# Antibody Fv design against an ArsR family transcriptional regulator

The target is an ArsR family transcriptional regulator from Thermoprotei: MTSNIKKDFIERVLSSPGRYRVLKYLLINGGGNINKISRELDLSYSLVKKYLEEMISVGIVEEIRLGRTRYFTPVWTDPRLRILKELIDSEREE

The starting Fv, with heavy (HC) and light (LC) chains each numbered sequentially: VH: QVQLQESGPGLVKPSQTLSLTCTVSAYSITRYNYWNWIRQHPGKGLEWIGYIFYNGSTDYNPSLKSRVTISRDTSKNQFSLKLSSVTAADTAVYYCARRGNSPYFSSWGQGTTLTVSS VL: DIQMTQSPSSLSASVGDRVTITCRASQNINFQLAWYQQKPGKVPKPLIYSADRLQSGVPSRFSGSGSGTDFTLTISSLQPEDVATYFCHQNFLNPHTFGAGTKLELK

Structure prediction before any mutation:
Amino acid sequence: MTSNIKKDFIERVLSSPGRYRVLKYLLINGGGNINKISRELDLSYSLVKKYLEEMISVGIVEEIRLGRTRYFTPVWTDPRLRILKELIDSEREE
Amino acid sequence: QVQLQESGPGLVKPSQTLSLTCTVSAYSITRYNYWNWIRQHPGKGLEWIGYIFYNGSTDYNPSLKSRVTISRDTSKNQFSLKLSSVTAADTAVYYCARRGNSPYFSSWGQGTTLTVSS
Amino acid sequence: DIQMTQSPSSLSASVGDRVTITCRASQNINFQLAWYQQKPGKVPKPLIYSADRLQSGVPSRFSGSGSGTDFTLTISSLQPEDVATYFCHQNFLNPHTFGAGTKLELK
């Protein structure tokens, strides 16, 4: 019985098209800044920022400073992220 | 199988603008992928120039950004490089290449040599 | 920019030898490193991606290892057709950067 299981944020991300697109972007590209992610995914800056902050708060994304740029990367020590990356890498490109 | 083919002038004078075109076969450039330009200097390694993404957004190597424009013609399934104010340092073999979901350049054109000479 | 330092710049080895080529990144790039083979007059050919994932159709004598800043390409038993220049490539941060290459020759 898993009676005290709270909603897994990974489950929430995988069931949310917008959140999944942001996470997939980071896994494909190894990271990104908000403006570039917003531009390449056609998502608003505020929505991308919100999703990244949610992912930071649950520990699957971290922010690093690259000069003056806020850069966001997957927390690769989470084994679920490497597994998801490998699944994405195995997909045939359309 | 995706095929990429570079075309351009081969010889350009200093201070002129280089213009190269990559023709893509068997895959639409408006379908997901990053469409890249990469160059290889004589006796040296490879240098990434930039890309145009399938949605038209671009990103450039900061070292070249002030002189580079990458654009596309979706009706001809082509993407192009313009590099302004060329010097002898821009002499290289220029490749177009694609990158998809996997983190490497999966398909390369055969390369075209550009020589900058007075 | 992330500097990729590749060594050695050249080496000679005999058929059957174990060959090791190294690549060091100027900062942590996690596992986001690829290896390419370039034969004279040819375009670069991908061998390894994500540090240790062998590209389809590449002989199993090629392997990659490493993470963070230090990476290795190994050829377990050198064959004559492996004469080429080998490049590492980081795809962690734009601009993509490459090692200067290792020219591998037969003795």
């Amino acid at each position: 019985m898993t009676s005290n299981i709270k909603k897994d944020f990974i489950e929430r991300v995988l069931s949310s098209p917008g959140r999944y697109r942001v996470l997939k972007y980071l896994l494909i590209n190894g990271g990104g800044n908000i403006n570039k992610i917003s531009r390449e995914l056609d998502l608003s800056y505020s929505l991308v920022k919100k999703y990244l902050e949610e992912m930071i708060s649950v520990g699957i994304v971290e922010e690093i400073r690259l000069g003056r740029t806020r850069y966001f990367t997957p927390v690769w020590t989470d084994p679920r992220l490497r597994i998801l990356k490998e699944l994405i890498d195995s997909e045939r490109e359309e | 199988q995706v095929q990429l083919q570079e075309s351009g002038p081969g010889l350009v004078k200093p201070s002129q603008t280089l213009s190269l075109t990559c023709t893509v076969s068997a895959y639409s450039i408006t379908r997901y992928n990053y469409w890249n330009w990469i160059r290889q200097h004589p006796g040296k390694g490879l240098e990434w120039i930039g890309y145009i993404f399938y949605n038209g957004s671009t990103d450039y190597n900061p070292s070249l950004k002030s002189r580079v424009t990458i654009s596309r013609d979706t009706s001809k399934n082509q993407f192009s490089l313009k590099l302004s104010s060329v010097t002898a340092a821009d002499t290289a073999v220029y490749y177009c290449a694609r990158r998809g979901n996997s983190p490497y350049f999966s398909s390369w054109g055969q390369g075209t040599t550009l020589t900058v000479s007075s | 920019d992330i500097q990729m330092t590749q060594s050695p710049s050249s080496l000679s080895a005999s058929v059957g030898d174990r060959v090791t080529i190294t690549c060091r990144a100027s900062q942590n790039i996690n596992f986001q490193l690829a290896w390419y083979q370039q034969k004279p007059g040819k375009v670069p050919k991908p061998l390894i991606y994500s540090a240790d994932r062998l590209q389809s159709g590449v002989p199993s004598r090629f392997s990659g290892s490493g993470s963070g800043t230090d990476f290795t390409l190994t050829i377990s038993s050198l064959q004559p057709e492996d004469v080429a220049t080998y490049f590492c490539h980081q795809n962690f941060l734009n601009p993509h950067t490459f090692g200067a290459g290792t020219k591998l020759e037969l003795k």

All structures and binding effects here are computational judgments of a predicted interface, and none is measured.

## The heavy-chain loops

The first candidate, HC Y34K+D59S, scores far below the starting design. Originally, Y34 in CDR-H1 hydrogen-bonds to target N29 and E40 and packs against E40, while D59 in CDR-H2 forms a salt bridge with target K36. The mutant cannot be placed reliably on the target, so its contacts are unknown. A ring and a charge pair disappear together, and neither loss can be blamed alone.

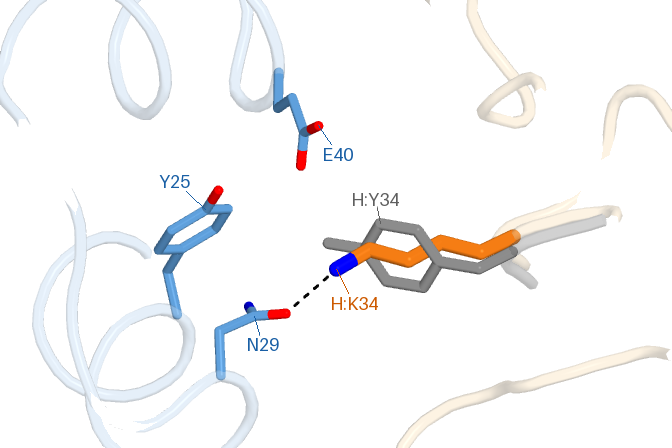
HC Y34K near target Y25, N29 and E40, with the old side chain gray, the new one orange and target residues blue. These views use one predicted model apiece and draw its polar contacts as dashes; the text counts only contacts that most of the models share.

HC S57A+N101H is predicted to bind better than the start. In CDR-H2, S57 rests against target R39, and alanine reaches E40 as well. In CDR-H3, histidine keeps asparagine's contacts with target I28 and I88 and its backbone hydrogen bond to E93, adding packing against K24 and E93. HC N55 also gains a hydrogen bond to target D42. Broader packing may help, though the credit belongs to the pair. This becomes the working design.

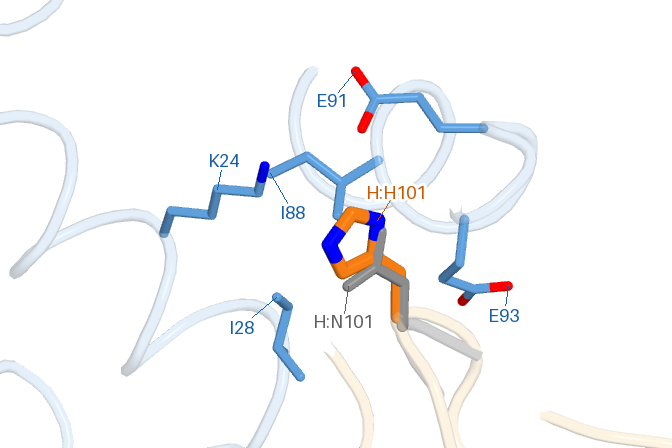
HC N101H with target K24, I28, I88, E91 and E93.

HC R31K scores level with the working design and is not kept. In CDR-H1, arginine lies against target E94 and hydrogen-bonds to its backbone, whereas the shorter lysine makes no lasting contact. E94 ends the target chain, and a bond to a potentially mobile tail may be worth little.

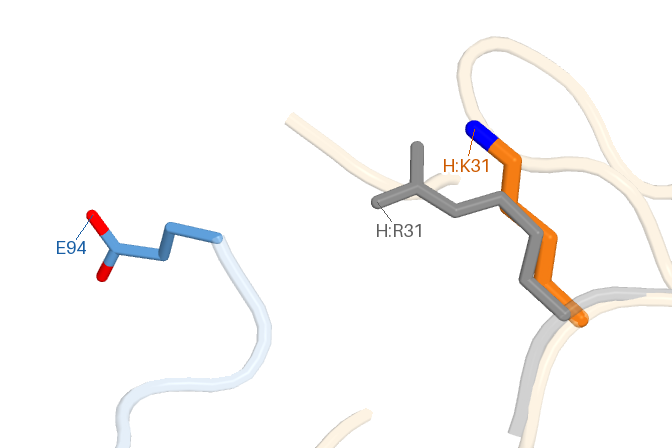
HC R31K beside target E94.

With HC N55R, predicted binding is again about the same, and the working design stands. N55 in CDR-H2 hydrogen-bonds to target D42 and the backbone of R39 and E40. Arginine trades these bonds for a salt bridge with D42, but also approaches the positive target R21. The attraction and repulsion may roughly cancel.

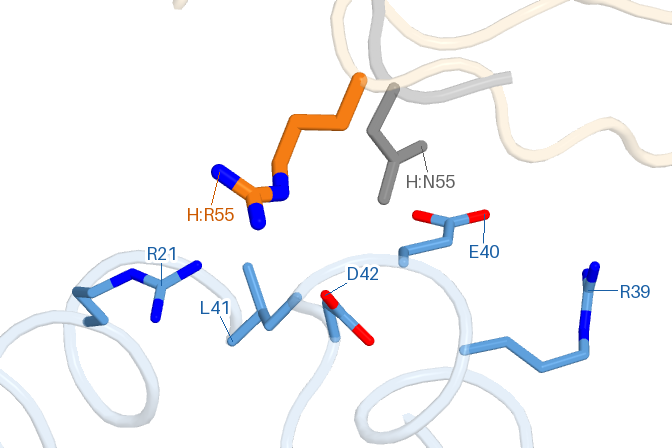
HC N55R among target R21, R39, E40, L41 and D42.

## The light-chain loops and CDR-H3

LC P95L scores above the working design and is carried forward. Proline in CDR-L3 has no stable contact, and leucine only grazes target K36. More happens nearby: LC L93 gains a backbone-to-backbone hydrogen bond with target N29 and packs against G31, while LC Q32 meets target G30. In exchange, LC L93 leaves target L66, LC F92 loses its bond to target Y71, and HC Y34 loses its bond to target N29. Proline restricts the backbone, so replacing it plausibly lets the loop settle differently.

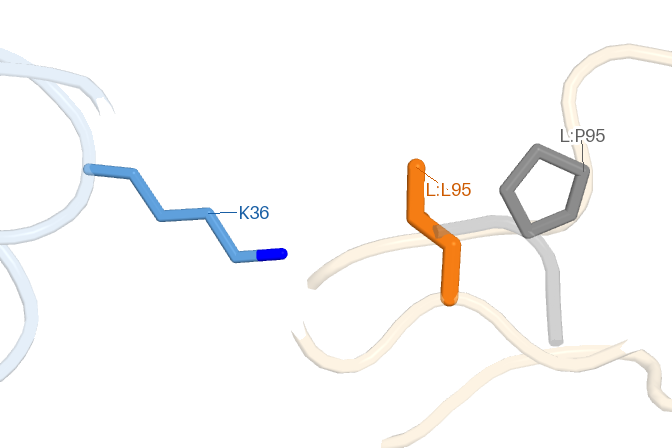
LC P95L near target K36.

The candidate HC P103I+LC N30I is predicted to bind worse and is dropped. P103 in CDR-H3 brushes target I28, K85 and D89, and isoleucine brushes only I28 and K85. In CDR-L1, both N30 and its replacement pack against target W76. These small contact changes do not explain the decline or show which mutation causes it.

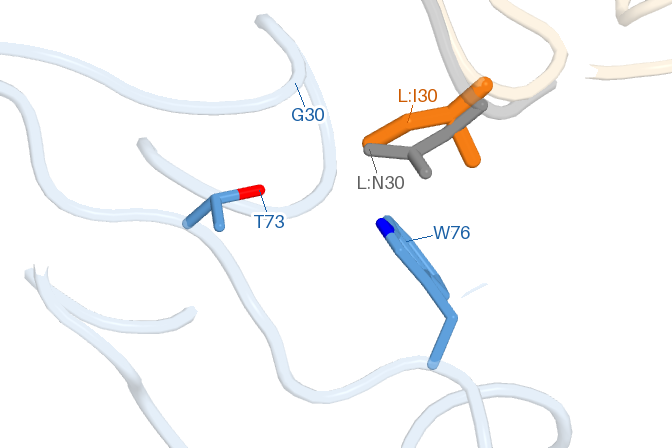
LC N30I with target G30, T73 and W76.

HC G100R makes no clear difference to the score, so glycine stays. This CDR-H3 position goes from no persistent contact to packing against target E93 and hydrogen-bonding to the backbone of R92. HC Y34 also regains its bond to target N29, and HC R99 bonds to the backbone of target I28. The cost of ordering a long side chain against the tail may offset these additions.

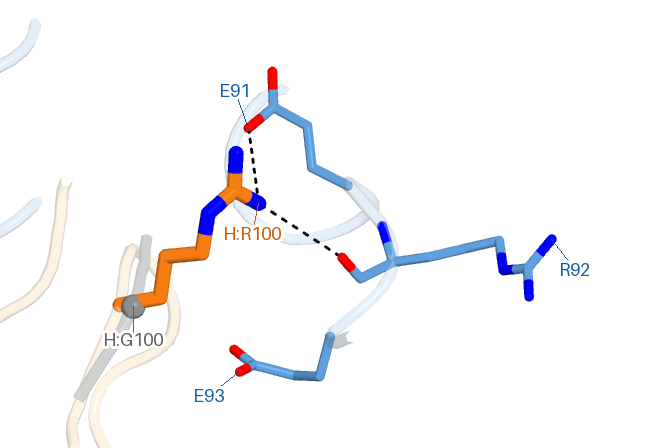
HC G100R alongside target E91, R92 and E93.

## CDR-H2 and CDR-H3

HC A57S+H101N, which reverses the earlier pair, scores on a par with the working design. Alanine and serine both make only slight contact with target R39 and E40. Histidine here packs against target I28 and E93, while asparagine packs against I28 and I88 and bonds to E93 through its backbone. The pair's earlier advantage is thus not evident with LC L95 present, although A57 and H101 remain in the working design.

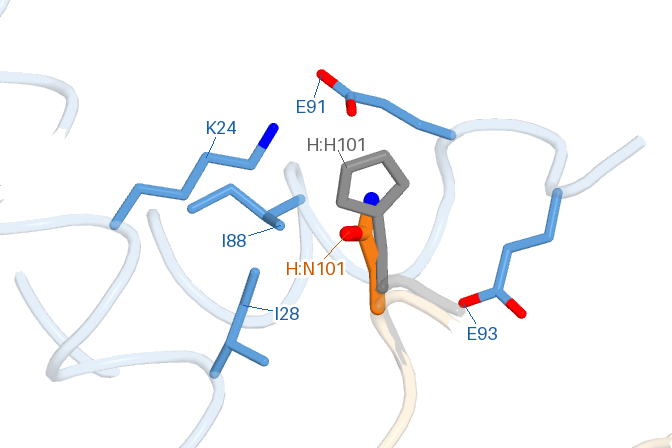
HC H101N with target K24, I28, I88, E91 and E93.

Predicted binding is worse with HC N55D, which is discarded. Asparagine's hydrogen bonds to target D42 and the backbone of R39 and E40 give way to glancing contact with R39 and E40. Aspartate is nearly the same size, but brings a negative charge close to the acidic E40 and D42. Repulsion is the likely problem, especially since positive arginine is tolerated here.

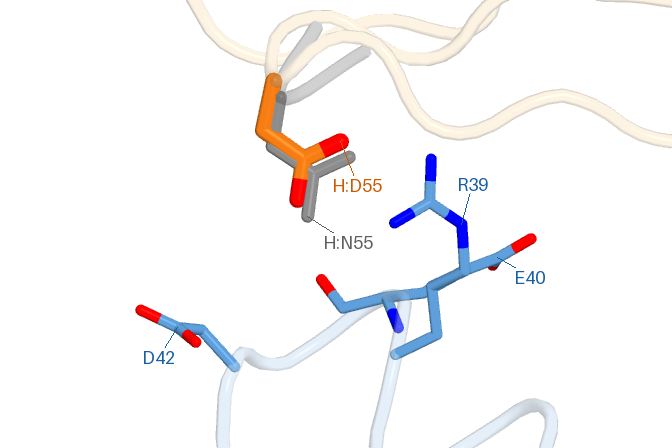
HC N55D beside target R39, E40 and D42.

HC H101N alone leaves the score essentially unchanged, and histidine is retained. In place of histidine's packing against target I28 and E93, asparagine packs against I28 and I88, hydrogen-bonds to E91 and makes a backbone bond to E93. Either polar side chain seems able to serve this mixed hydrophobic and acidic patch.

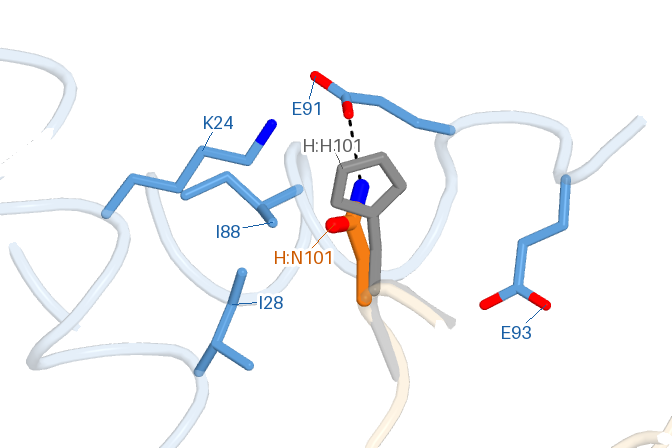
HC H101N amid target K24, I28, I88, E91 and E93.

HC P103F is predicted to bind better and joins the working design. Where proline only skims target I28, K85 and D89, phenylalanine packs against N29 and K85. HC Y32 now meets target I28, and HC Y34 both packs against and hydrogen-bonds to target N29, although LC Q32 loses its packing on target G30. The broad ring probably fills space that proline leaves open, lying against N29 and the hydrocarbon stem of K85.

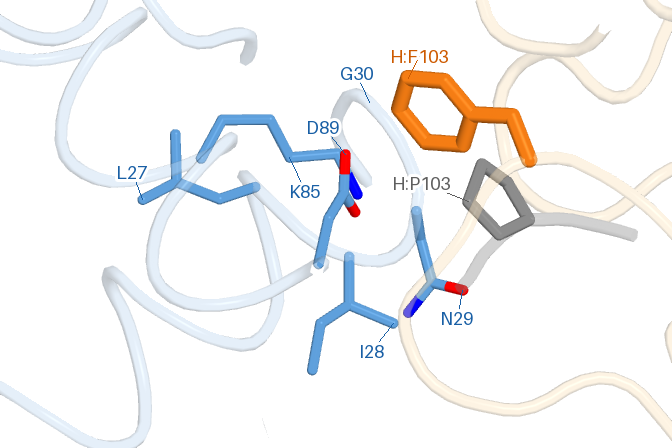
HC P103F with target L27, I28, N29, G30, K85 and D89.

## Around target N29 and W76

HC R99Y+LC S50G scores below the working design and is set aside. R99 in CDR-H3 hydrogen-bonds to target N29 and the backbone of I28, while tyrosine holds no regular contact. In CDR-L2, glycine gives up serine's faint touch on target D89. HC Y34 also loses target N29, though LC N94 gains a bond to it. Disruption of the heavy chain's bonds around N29 is a plausible cause, but the two mutations are not separated.

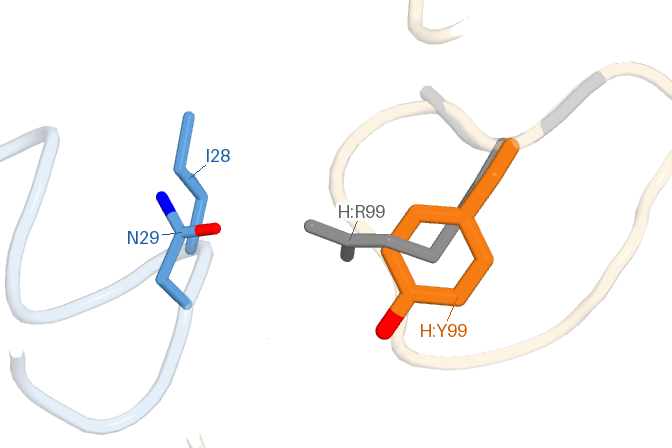
HC R99Y near target I28 and N29.

For HC R31K+F103L, the prediction is worse binding, and neither mutation is kept. Lysine again loses target E94. Leucine merely grazes target I28 and N29, replacing phenylalanine's packing against N29 and K85. HC Y32 and R99 lose contacts with target I28, and HC Y34 stops packing against N29. Since R31K alone is neutral in an earlier background, the missing ring is the likelier cause.

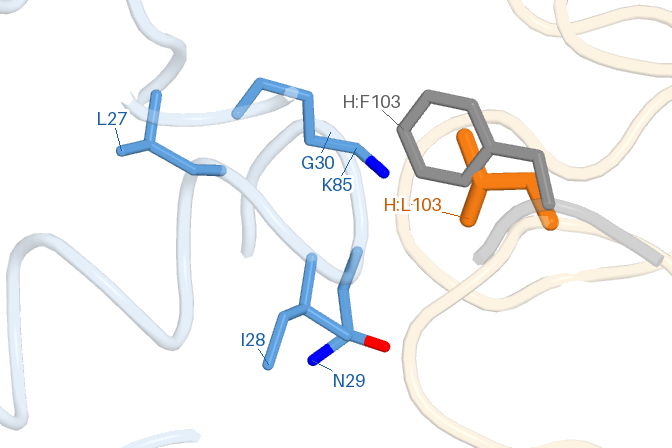
HC F103L with target L27, I28, N29, G30 and K85.

LC F31L also falls below the working design in score, so phenylalanine stays. Its ring in CDR-L1 packs against target W76 and R82, whereas leucine keeps only slight contact with R82. HC F103 picks up contact with W76, apparently without compensating. The flat faces of tryptophan and arginine probably suit an aromatic partner better than a smaller, branched one.

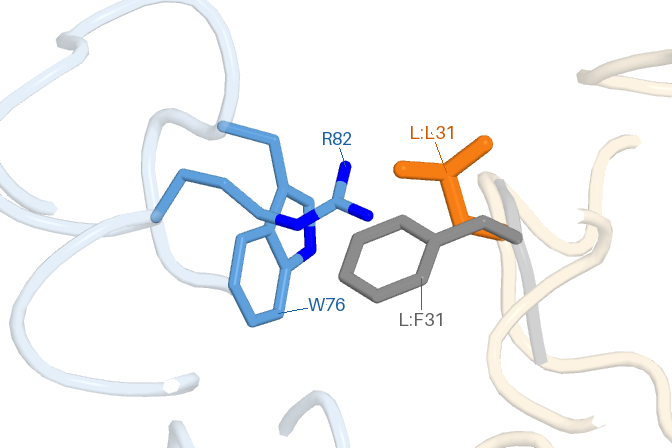
LC F31L beside target W76 and R82.

## Polar contacts of the heavy chain

HC D59G is predicted to bind about as well as the working design and is not adopted. Glycine abandons the packing and salt bridge with target K36, while HC F103 gains contact with target I28 and LC N94 forms a backbone bond with target N29. The salt bridge seems dispensable here. That shifts suspicion toward Y34K in the first candidate, although its background and its substitution at HC 59 differ.

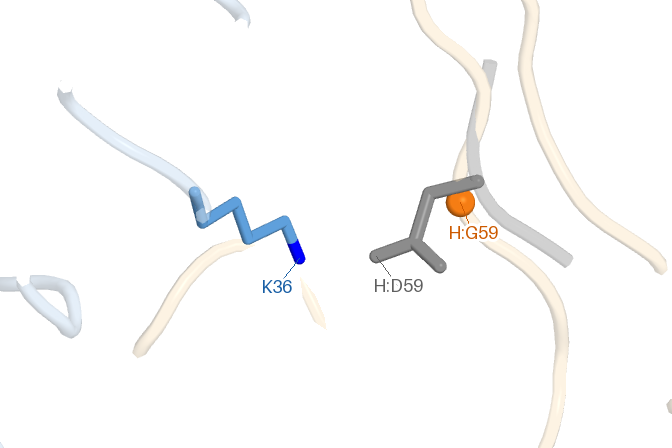
HC D59G near target K36.

The score holds steady with HC S102A, leaving the working design as it is. Serine in CDR-H3 hydrogen-bonds to target D89, and alanine packs against that residue instead. A small side chain appears sufficient, with or without a hydroxyl.

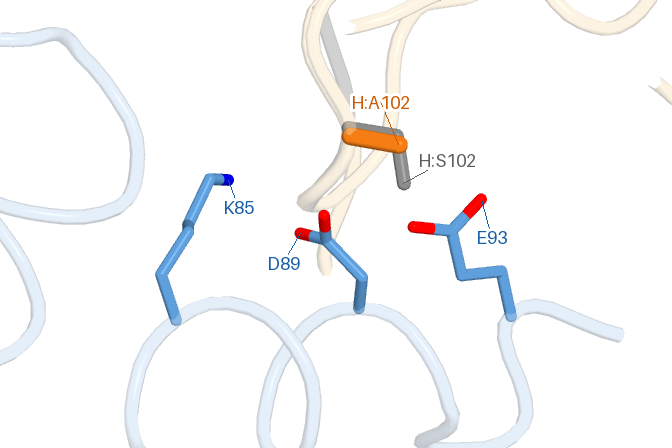
HC S102A with target K85, D89 and E93.

HC R31N scores neither above nor below the working design and is not taken up. Asparagine loses arginine's packing against target E94 and the bond to its backbone. Together with the lysine result, this suggests that neither the contact nor a positive charge matters much here.

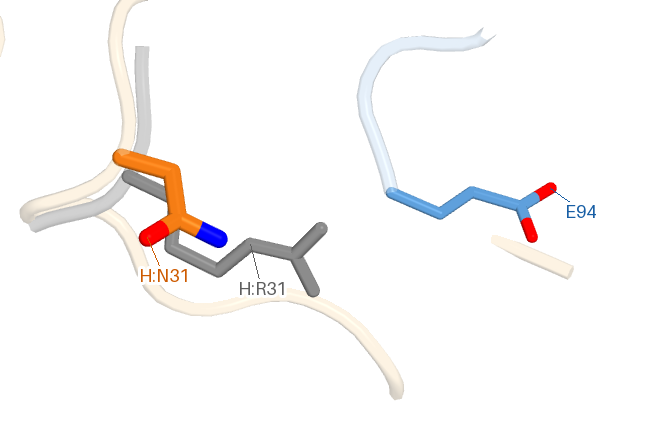
HC R31N beside target E94.

With HC N55G, predicted binding barely moves, and asparagine remains. Glycine loses the hydrogen bonds to target D42 and the backbone of R39 and E40, while neighboring HC A57 packs against E40. Because these bonds can go without a clear penalty, the decline with aspartate more likely reflects its charge.

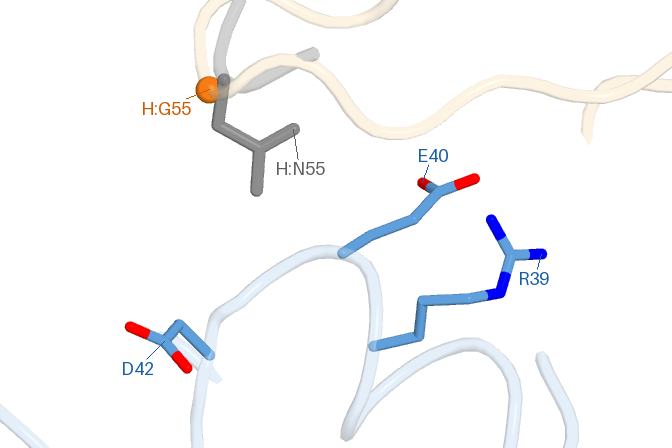
HC N55G near target R39, E40 and D42.

## The whole interface

The best design carries HC S57A+N101H+P103F and LC P95L. It scores far above the start, with a confidently predicted interface.

Its sequence is: VH: QVQLQESGPGLVKPSQTLSLTCTVSAYSITRYNYWNWIRQHPGKGLEWIGYIFYNGATDYNPSLKSRVTISRDTSKNQFSLKLSSVTAADTAVYYCARRGHSFYFSSWGQGTTLTVSS VL: DIQMTQSPSSLSASVGDRVTITCRASQNINFQLAWYQQKPGKVPKPLIYSADRLQSGVPSRFSGSGSGTDFTLTISSLQPEDVATYFCHQNFLNLHTFGAGTKLELK

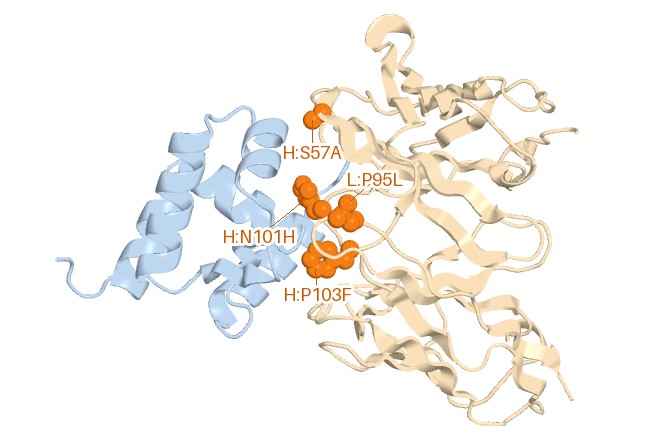
The final complex, with the target pale blue, the binder pale orange and side chains that differ from the start as orange spheres.

For this target, the predictions favor aromatic packing at HC 103, against target N29 and K85, and at LC 31, against target W76 and R82. They also prefer leucine to proline at LC 95, probably for the way CDR-L3 then meets target N29 and G31. HC Y34, which engages target N29 and E40, and HC R99, which bonds to target I28 and N29, look worth preserving, though each is changed only as part of a pair.

Other positions appear more forgiving. HC 101 accepts histidine or asparagine, HC 57 and 102 accept serine or alanine, and the side-chain contacts of HC 31, 55 and 59 can each be given up. The predictions argue against a negative charge at HC 55, beside target E40 and D42, and against replacing the ring at LC 31, or probably HC 103, with leucine.